Student: What stands out on this target is a lysine on a helix, a positive charge with small alanines and a serine close by. The target is a lambda repressor-like predicted transcriptional regulator from Microbacterium, and the binder is an antibody Fv. These are the sequences we start from.
Target: MDHSLAKLTADKVAASILRAGRSKASVASAAGIPNSTFGRKIDGHVEFTLGELLRVARAVGVSPSEYVPAEFVEAKAA
Starting binder, the first baseline: VH: QVQLQQSGAELVRPGASVTLSCKASGYSLTDLLIHWVKQTPVHGLEWIGTILPGVSRTAYNQKFKGKAILTAGKSSSTAYMELRSLTSEDSAVYYCTGQVDDPTYWGQGTLVTVSA VL: DVVMTQTPLSLPVSLGDQASISCRSSQSLLDNFGNNYLHWYLQKPGQSPNLLIYKASNRASGVPDRFSGSGSGTDFTLKISRVEAEDLGVYFCSQNLGPQLTFGGGTKLEIK

Co-folded model of the target and the binder:
Amino acid sequence: MDHSLAKLTADKVAASILRAGRSKASVASAAGIPNSTFGRKIDGHVEFTLGELLRVARAVGVSPSEYVPAEFVEAKAA
Amino acid sequence: QVQLQQSGAELVRPGASVTLSCKASGYSLTDLLIHWVKQTPVHGLEWIGTILPGVSRTAYNQKFKGKAILTAGKSSSTAYMELRSLTSEDSAVYYCTGQVDDPTYWGQGTLVTVSA
Amino acid sequence: DVVMTQTPLSLPVSLGDQASISCRSSQSLLDNFGNNYLHWYLQKPGQSPNLLIYKASNRASGVPDRFSGSGSGTDFTLKISRVEAEDLGVYFCSQNLGPQLTFGGGTKLEIK
């Protein structure tokens, strides 16, 4: 599987928003990201910054580690 | 303020398909989370599925997979539900309900009657 | 799936009575921030459901203070301190912790 980290991150963010049962607008607002900018980032047109990922994770109530590849987390634990 | 306007009542034959619409005004459709809900006297309110057009995600109640297909027209600001292979058990009132932050704006409902 | 069990199914009352409706979920509705994603609706004949209480205990705009919600986690209660004629109809609890929107079976509040 050859996916860019940015695309993988956008997909994980989108999935977390659905799992949280939240609207795009409410997550964008809680994360302090302009709504149109958030739309472009979730569609993969623009990358999320690390600060944005932290704020998004807090807004939806998940660990920011959910936005990194599992290989990264597993390698760290070893 | 969000308003959800649903399409009008449908009288359809068994085996046909029908598409119901839910037009959002007051907010962009991509900003909303939209649920579809079936209501019958026997089963009460049943969740069919959820669409988040703004993040391109859809979730379905397992009971309605294959029966219902949720889509959205972002430029038309309209969510759609197609009901396939209709039977008399699909006769119901169908609601769309949406949210931005706090609970939920409800459409007025669409009555679907499946009759031979 | 989250199952919502609502009791009683029918609640006959006299006007002025106190009424109490119970809702139990098969899973905790409490998120990491202390919010309970449990909501109460009233549906009058010919209408869509109208929100009464959101997040277990918060009255929606315009809802009289004779309505109150309580509970946390899996067990929730809606109370009406003095039933009025406009309160008659079917009450539903619902949960939306996540994308799944599930409902209790309803409680019909009606005159004895």

Tutor: Residues are numbered sequentially along each chain, with H: and L: marking the binder's heavy and light chains. The lysine is the target's Lys24, and in the starting model H:Asp31 forms a salt bridge with it. H:Leu33 and H:Leu52 cover less polar ground nearby, and H:Arg57 reaches the target's Asp11. The structures are models, and each effect on binding is a computed call, based on how a structure prediction model rated the interface; nothing here is measured.

Student: What's the likely effect of H:L32M/H:G54W? H:Leu32 only grazes the target's Ser23, and H:Gly54 has slight contact with Lys24, Ile42 and Asp43.

Tutor: Likely a gain in binding, by the prediction, so both changes enter the baseline. H:Met32 still just grazes Ser23. H:Trp54 now lies against Lys24, Gly39 and Ile42, and its side chain hydrogen-bonds to the backbone of Gly39. Some contacts made by H:Asp31 and H:Val55 are lost. The large aromatic ring probably helps by covering surface that glycine leaves open, though the two changes came together.

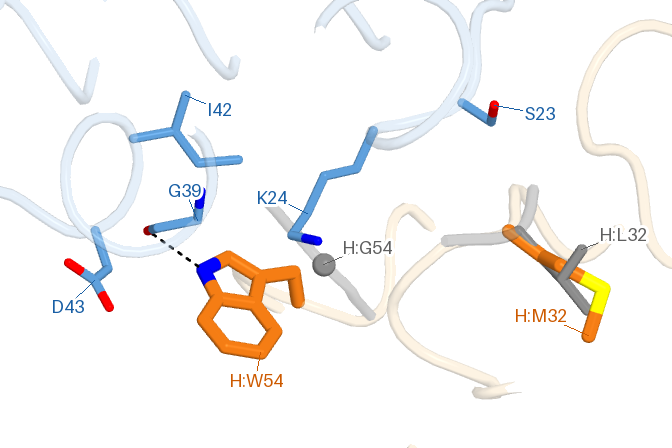
Close-up of H:L32M/H:G54W, with the old side chains in gray, the new ones in orange and the target's Ser23, Lys24, Gly39, Ile42 and Asp43 in blue. Only one of the repeated predictions is pictured each time, with dashes for its possible hydrogen bonds; a bond that most other predictions lack is treated as absent in the text.

Student: Does H:D31N/H:R57Q leave binding unchanged? H:Asp31 holds Lys24 by a salt bridge, hydrogen-bonds to Asn35 and pairs backbone to backbone with Ala25. H:Arg57 rests on Ala14 and Ala15.

Tutor: No, predicted binding goes down, and by a lot. The baseline stays as it was. The model gives no reliable placement for this candidate, so there are no new contacts to describe. Both changes swap a charged side chain for a neutral one, and losing the negative charge facing Lys24 is a plausible part of the cost.

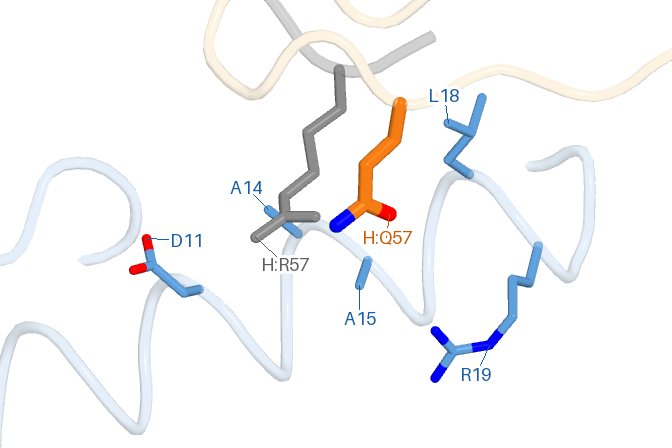
Close-up of H:R57Q, with the target's Asp11, Ala14, Ala15, Leu18 and Arg19.

Student: What's the effect of H:Q99Y/L:F33L on binding to the target? The side chain of H:Gln99 hydrogen-bonds to the backbone of Gly21, while L:Phe33 sits against Arg58 and Ala59.

Tutor: Negative, according to the prediction, and the baseline is kept. H:Tyr99 leans on the target's Arg22 instead of bonding to Gly21. L:Leu33 keeps the contacts with Arg58 and Ala59, and L:Tyr37 picks up new ones with Arg22. Elsewhere, H:Trp54 loses its hold on Gly39 and H:Val55 its contact with Ile42. The lost hydrogen bonds may outweigh the gains, but the pair can't be split.

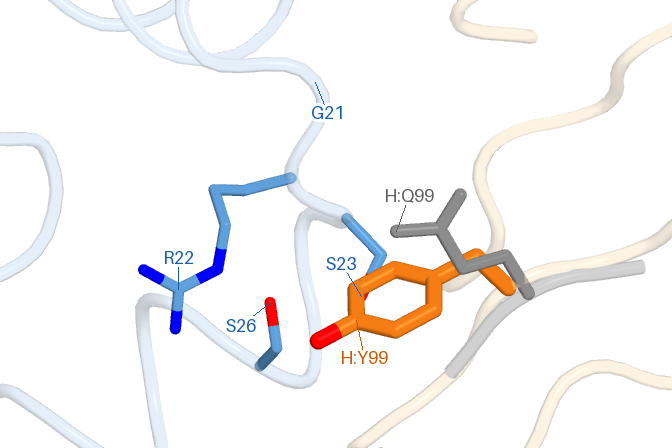
Close-up of H:Q99Y, with the target's Gly21, Arg22, Ser23 and Ser26.

Student: What's the likely effect of H:T30L/L:F33W? H:Thr30 makes only marginal contact with Lys24, and L:Phe33 is still against Arg58 and Ala59.

Tutor: Likely a gain in binding, as modelled, and the baseline takes on both changes. H:Leu30 touches Lys24 as lightly as threonine did. L:Trp33 stays on Arg58 and now meets Gly61 rather than Ala59. These contacts are too similar to explain the improvement.

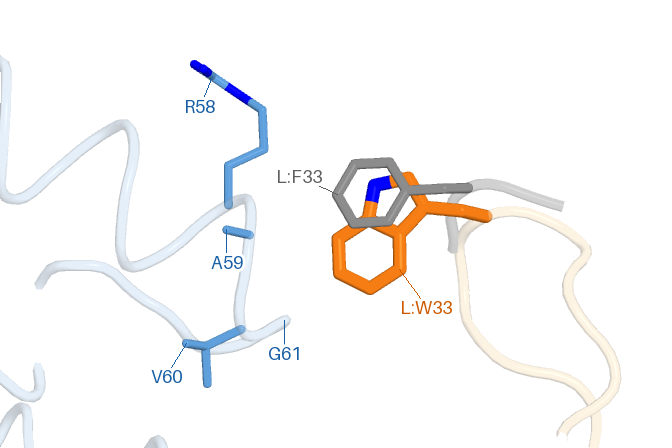
Close-up of L:F33W, with the target's Arg58, Ala59, Val60 and Gly61.

Student: Does H:L30I/H:D101R leave binding unchanged? H:Leu30 brushes Lys24, and H:Asp101 brushes Ser26.

Tutor: No, binding goes down sharply in the prediction, and the baseline doesn't move. H:Ile30 keeps the same faint contact. H:Arg101 adds only a light touch on Ser29 to the one on Ser26, and the whole binder shifts on the target. Replacing a short acid with a long, positively charged side chain may be what disturbs the fit, although the isoleucine came with it.

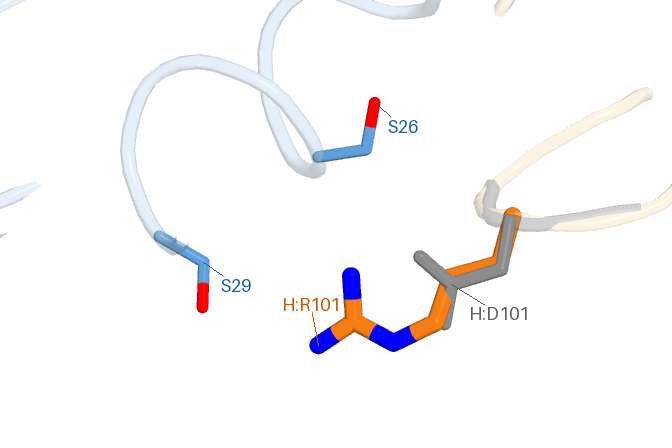
Close-up of H:D101R, with the target's Ser26 and Ser29.

Student: What's the effect of H:Y27R/H:Q99T on binding to the target? H:Tyr27 is at the edge, just reaching Ala25, and H:Gln99 still bonds to the backbone of Gly21.

Tutor: Negative, and strongly so by the computed call; the baseline holds. H:Arg27 reaches Ala25 no better than tyrosine did. H:Thr99 loses the bond to Gly21 and only skims Ser23. H:Asp31 also gives up its backbone pairing with Ala25, though it still rests against that residue. Threonine is shorter than glutamine, which probably explains the lost bond, but not necessarily the whole drop.

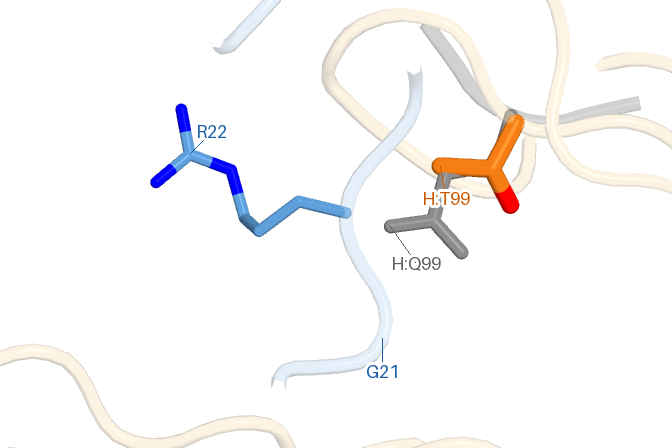
Close-up of H:Q99T, with the target's Gly21 and Arg22.

Student: What's the likely effect of H:D31F/H:V100L? H:Asp31 has its salt bridge to Lys24 and its bonds to Ala25 and Asn35. H:Val100 hydrogen-bonds to Ser23 through its own backbone.

Tutor: Likely a loss in binding, a large one by the prediction, so neither change is kept. The candidate has no dependable modelled position, and its contacts can't be read. Phenylalanine has no charge with which to answer Lys24, which is a reasonable suspicion but not proof, since H:100 changed too.

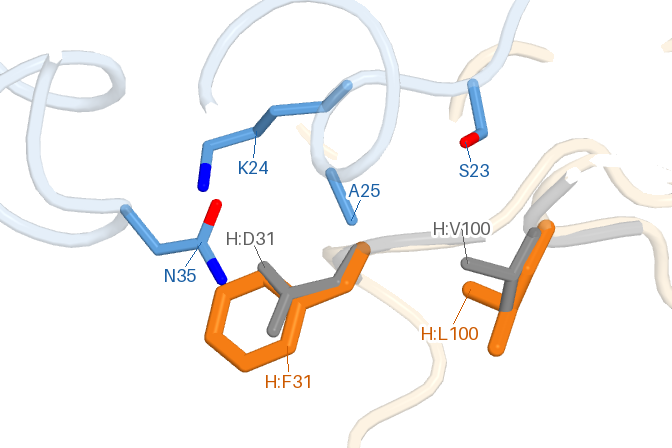
Close-up of H:D31F/H:V100L, with the target's Ser23, Lys24, Ala25 and Asn35.

Student: Does H:R57Y/L:G98Y leave binding unchanged? In the current baseline H:Arg57 forms a salt bridge with Asp11 and covers Ala14 and Ala15. L:Gly98 comes near Arg19, Ala20 and Gly21.

Tutor: No, predicted binding goes down, again by a wide margin, and the baseline stands. The model can't settle on a way to dock this candidate. Tyrosine can't replace arginine's positive charge opposite Asp11, and a bulky ring in place of L:Gly98 could also crowd the target. The result doesn't say which matters more.

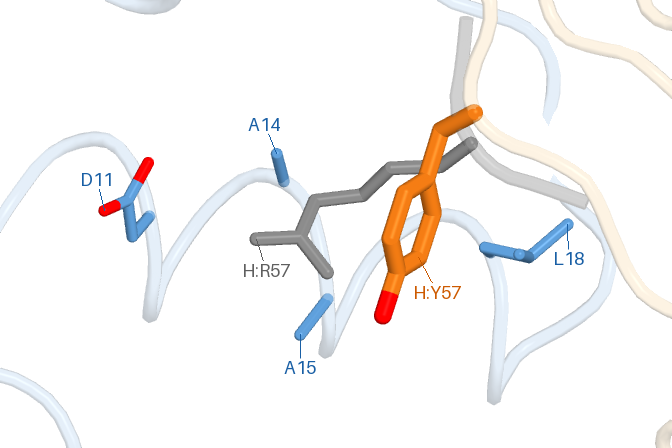
H:R57Y laid onto the earlier design's pose, with the target's Asp11, Ala14, Ala15 and Leu18.

Student: What's the effect of H:V100L/L:W33F on binding to the target? H:Val100 has its backbone bond to Ser23, and L:Trp33 covers Arg58 and Gly61.

Tutor: Positive, in the prediction, and both changes join the baseline, which returns L:33 to its starting phenylalanine. H:Leu100 keeps the backbone bond to Ser23, and L:Phe33 settles on Ala59. The listed contacts don't account for the gain. They do show that leucine at H:100 can be accommodated when H:Asp31 is intact.

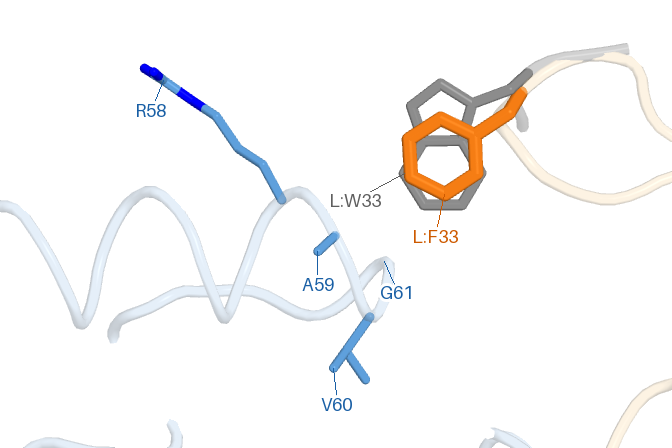
Close-up of L:W33F, with the target's Arg58, Ala59, Val60 and Gly61.

Student: What's the likely effect of H:R57F/L:N32D? H:Arg57 bonds to Asp11 through both its charge and the backbone there, and covers Ala14 and Ala15. L:Asn32 has a passing contact with Gly61.

Tutor: Likely a loss in binding, and a large one as computed. The baseline is unchanged, and no trustworthy arrangement emerges for the candidate. Phenylalanine could still cover alanines, but it can't pair with the acid of Asp11, so the missing charge is a likely contributor. L:N32D remains a possible one.

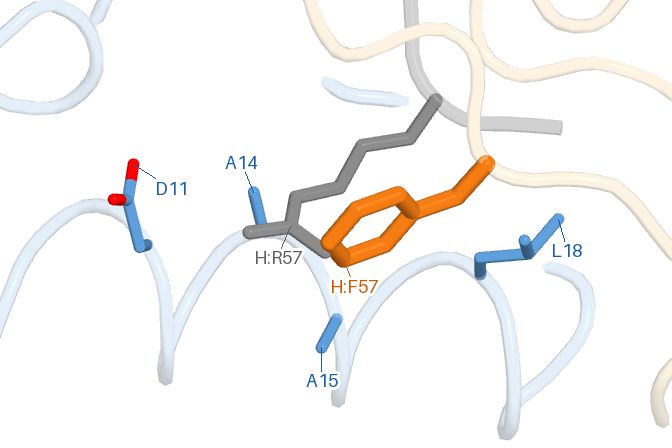
Close-up of H:R57F, with the target's Asp11, Ala14, Ala15 and Leu18.

Student: Does H:L52Q/L:P99Y leave binding unchanged? H:Leu52 nestles against Ile17, Leu18 and Lys24, and L:Pro99 against Leu18 and Arg19.

Tutor: No, binding goes down in the prediction, though less severely than in the worst cases. The baseline keeps its leucine and proline. H:Gln52 still meets Ile17 and Leu18 but loses Lys24. L:Tyr99 gains a backbone-to-backbone hydrogen bond with Arg19 and loses Leu18. A polar glutamine is probably a poorer match than leucine for Ile17 and Leu18.

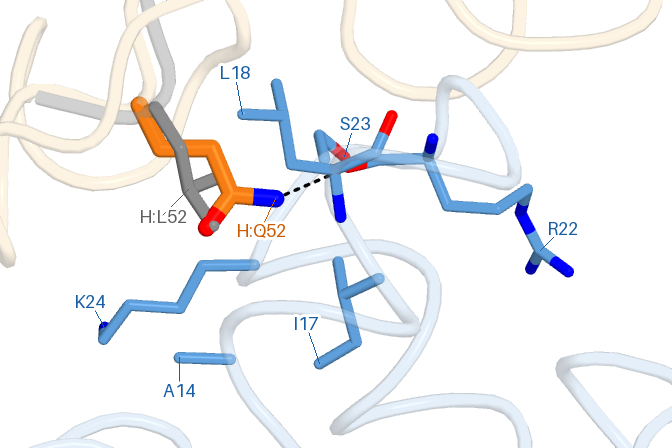
Close-up of H:L52Q, with the target's Ala14, Ile17, Leu18, Arg22, Ser23 and Lys24.

Student: What's the effect of H:L30K/L:F33T on binding to the target? H:Leu30 is at the margin near Lys24, and L:Phe33 covers Ala59.

Tutor: Negative, with a large predicted drop, so the baseline remains. The model offers no firm placement to inspect. Lysine at H:30 would bring a second positive charge towards Lys24, which may repel it. Threonine also gives up the aromatic ring at L:33, and the two effects can't be separated.

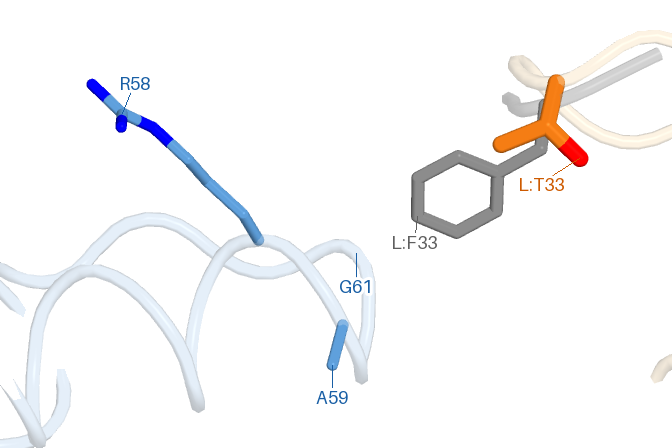
L:F33T laid onto the earlier design's pose, with the target's Arg58, Ala59 and Gly61.

Student: What's the likely effect of H:W54G/L:N96D? H:Trp54 covers Lys24, Gly39 and Asp43, and its side chain hydrogen-bonds to Asp43 and to the backbone of Gly39. L:Asn96 has no lasting contact with the target.

Tutor: Likely a loss in binding, and a heavy one by the prediction; the baseline keeps its tryptophan. The candidate's position is too uncertain to read. Glycine has no side chain to make any of those contacts, so the loss of tryptophan is the more likely cause, though L:N96D isn't excluded.

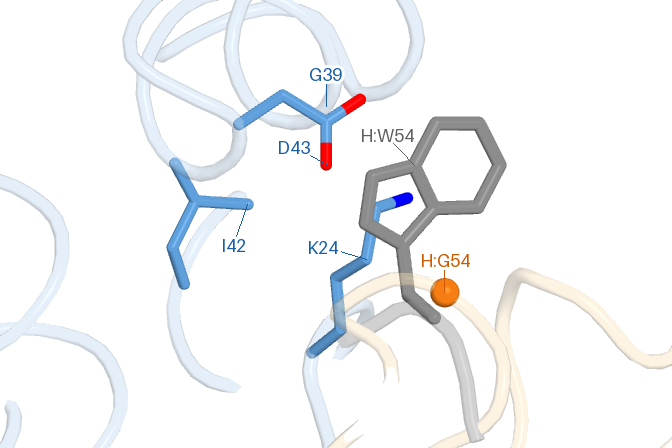
H:W54G laid onto the earlier design's pose, with the target's Lys24, Gly39, Ile42 and Asp43.

Student: Does H:D31W/H:W54D leave binding unchanged? H:Asp31 still has its salt bridge to Lys24 and its bonds to Ala25 and Asn35, and H:Trp54 its contacts with Lys24, Gly39 and Asp43.

Tutor: No, binding goes down, a clear but not extreme drop in the prediction, and the baseline is retained. H:Trp31 covers Lys24, Ala25 and Asn35 and keeps the backbone pairing with Ala25. H:Asp54 takes over the salt bridge to Lys24. However, it also sits near the target's Asp43, and H:Lys74 loses its own salt bridge with that residue. Two negative charges close together are a plausible penalty.

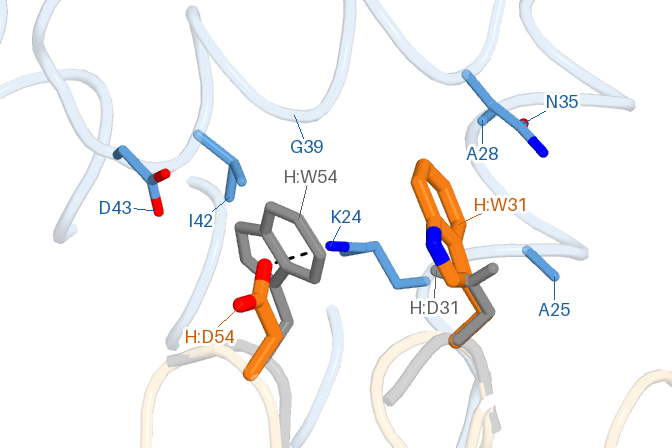
Close-up of H:D31W/H:W54D, with the target's Lys24, Ala25, Ala28, Asn35, Gly39, Ile42 and Asp43.

Student: What's the effect of H:L33R/H:L52K on binding to the target? H:Leu33 lies over Gly21, Arg22 and Ser23, and H:Leu52 over Ile17, Leu18 and Lys24.

Tutor: Negative, by a large predicted margin, and the baseline is not replaced. No reliable pose comes out of the model. Both changes put positive charge where leucines sat close to Arg22 and Lys24, so repulsion is a likely factor.

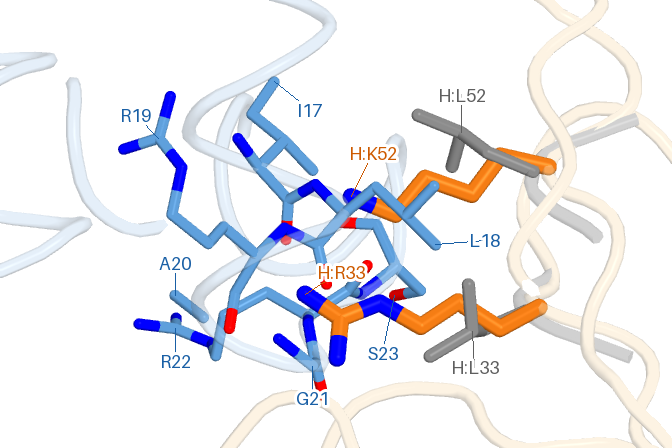
H:L33R/H:L52K laid onto the earlier design's pose, with the target's Ile17, Leu18, Arg19, Ala20, Gly21, Arg22 and Ser23.

Student: Which design is the overall best, then?

Tutor: The baseline after H:V100L/L:W33F, which is predicted to bind far better than the start. It differs from the start by H:T30L, H:L32M, H:G54W and H:V100L, and its light chain is the original one.
Final binder: VH: QVQLQQSGAELVRPGASVTLSCKASGYSLLDMLIHWVKQTPVHGLEWIGTILPWVSRTAYNQKFKGKAILTAGKSSSTAYMELRSLTSEDSAVYYCTGQLDDPTYWGQGTLVTVSA VL: DVVMTQTPLSLPVSLGDQASISCRSSQSLLDNFGNNYLHWYLQKPGQSPNLLIYKASNRASGVPDRFSGSGSGTDFTLKISRVEAEDLGVYFCSQNLGPQLTFGGGTKLEIK

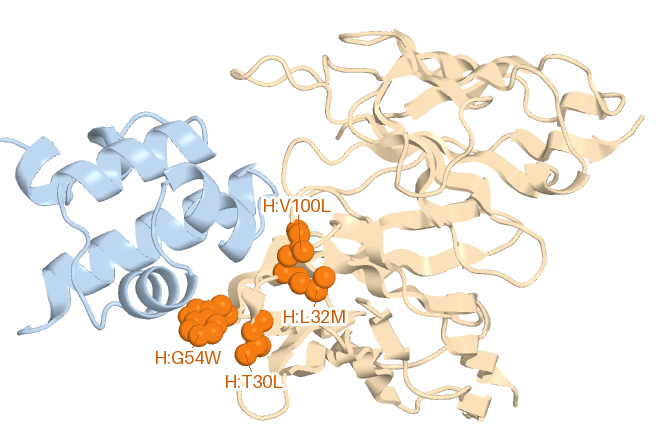
The whole final complex, with the target in pale blue, the binder in pale orange and the side chains that differ from the start as orange spheres.

Student: So what does this target want from a binder?

Tutor: The predictions favor matching its charges first. Keep an acid at H:31 for Lys24 and an arginine at H:57 for Asp11. Every replacement tried at either position came out worse, though always alongside another change.

They also favor a broad aromatic at H:54, where tryptophan reaches Lys24, Gly39 and Asp43; glycine and aspartate both did worse there. Leucines suit H:33 and H:52, over the stretch from Ile17 to Ser23, and polar or positively charged side chains look unwelcome. Glutamine at H:99 is worth keeping for its bond to the backbone of Gly21, as tyrosine and threonine both lost it. At L:33 an aromatic is the safer choice: phenylalanine and tryptophan both appear in improved designs, leucine and threonine only in weaker ones.

The things to avoid are added positive charge near Lys24 and Arg22, and an acid close to Asp43. The gains at H:30, H:32 and H:100 are harder to explain, because their contacts hardly changed and each came with a partner. Testing those changes singly would show which ones matter.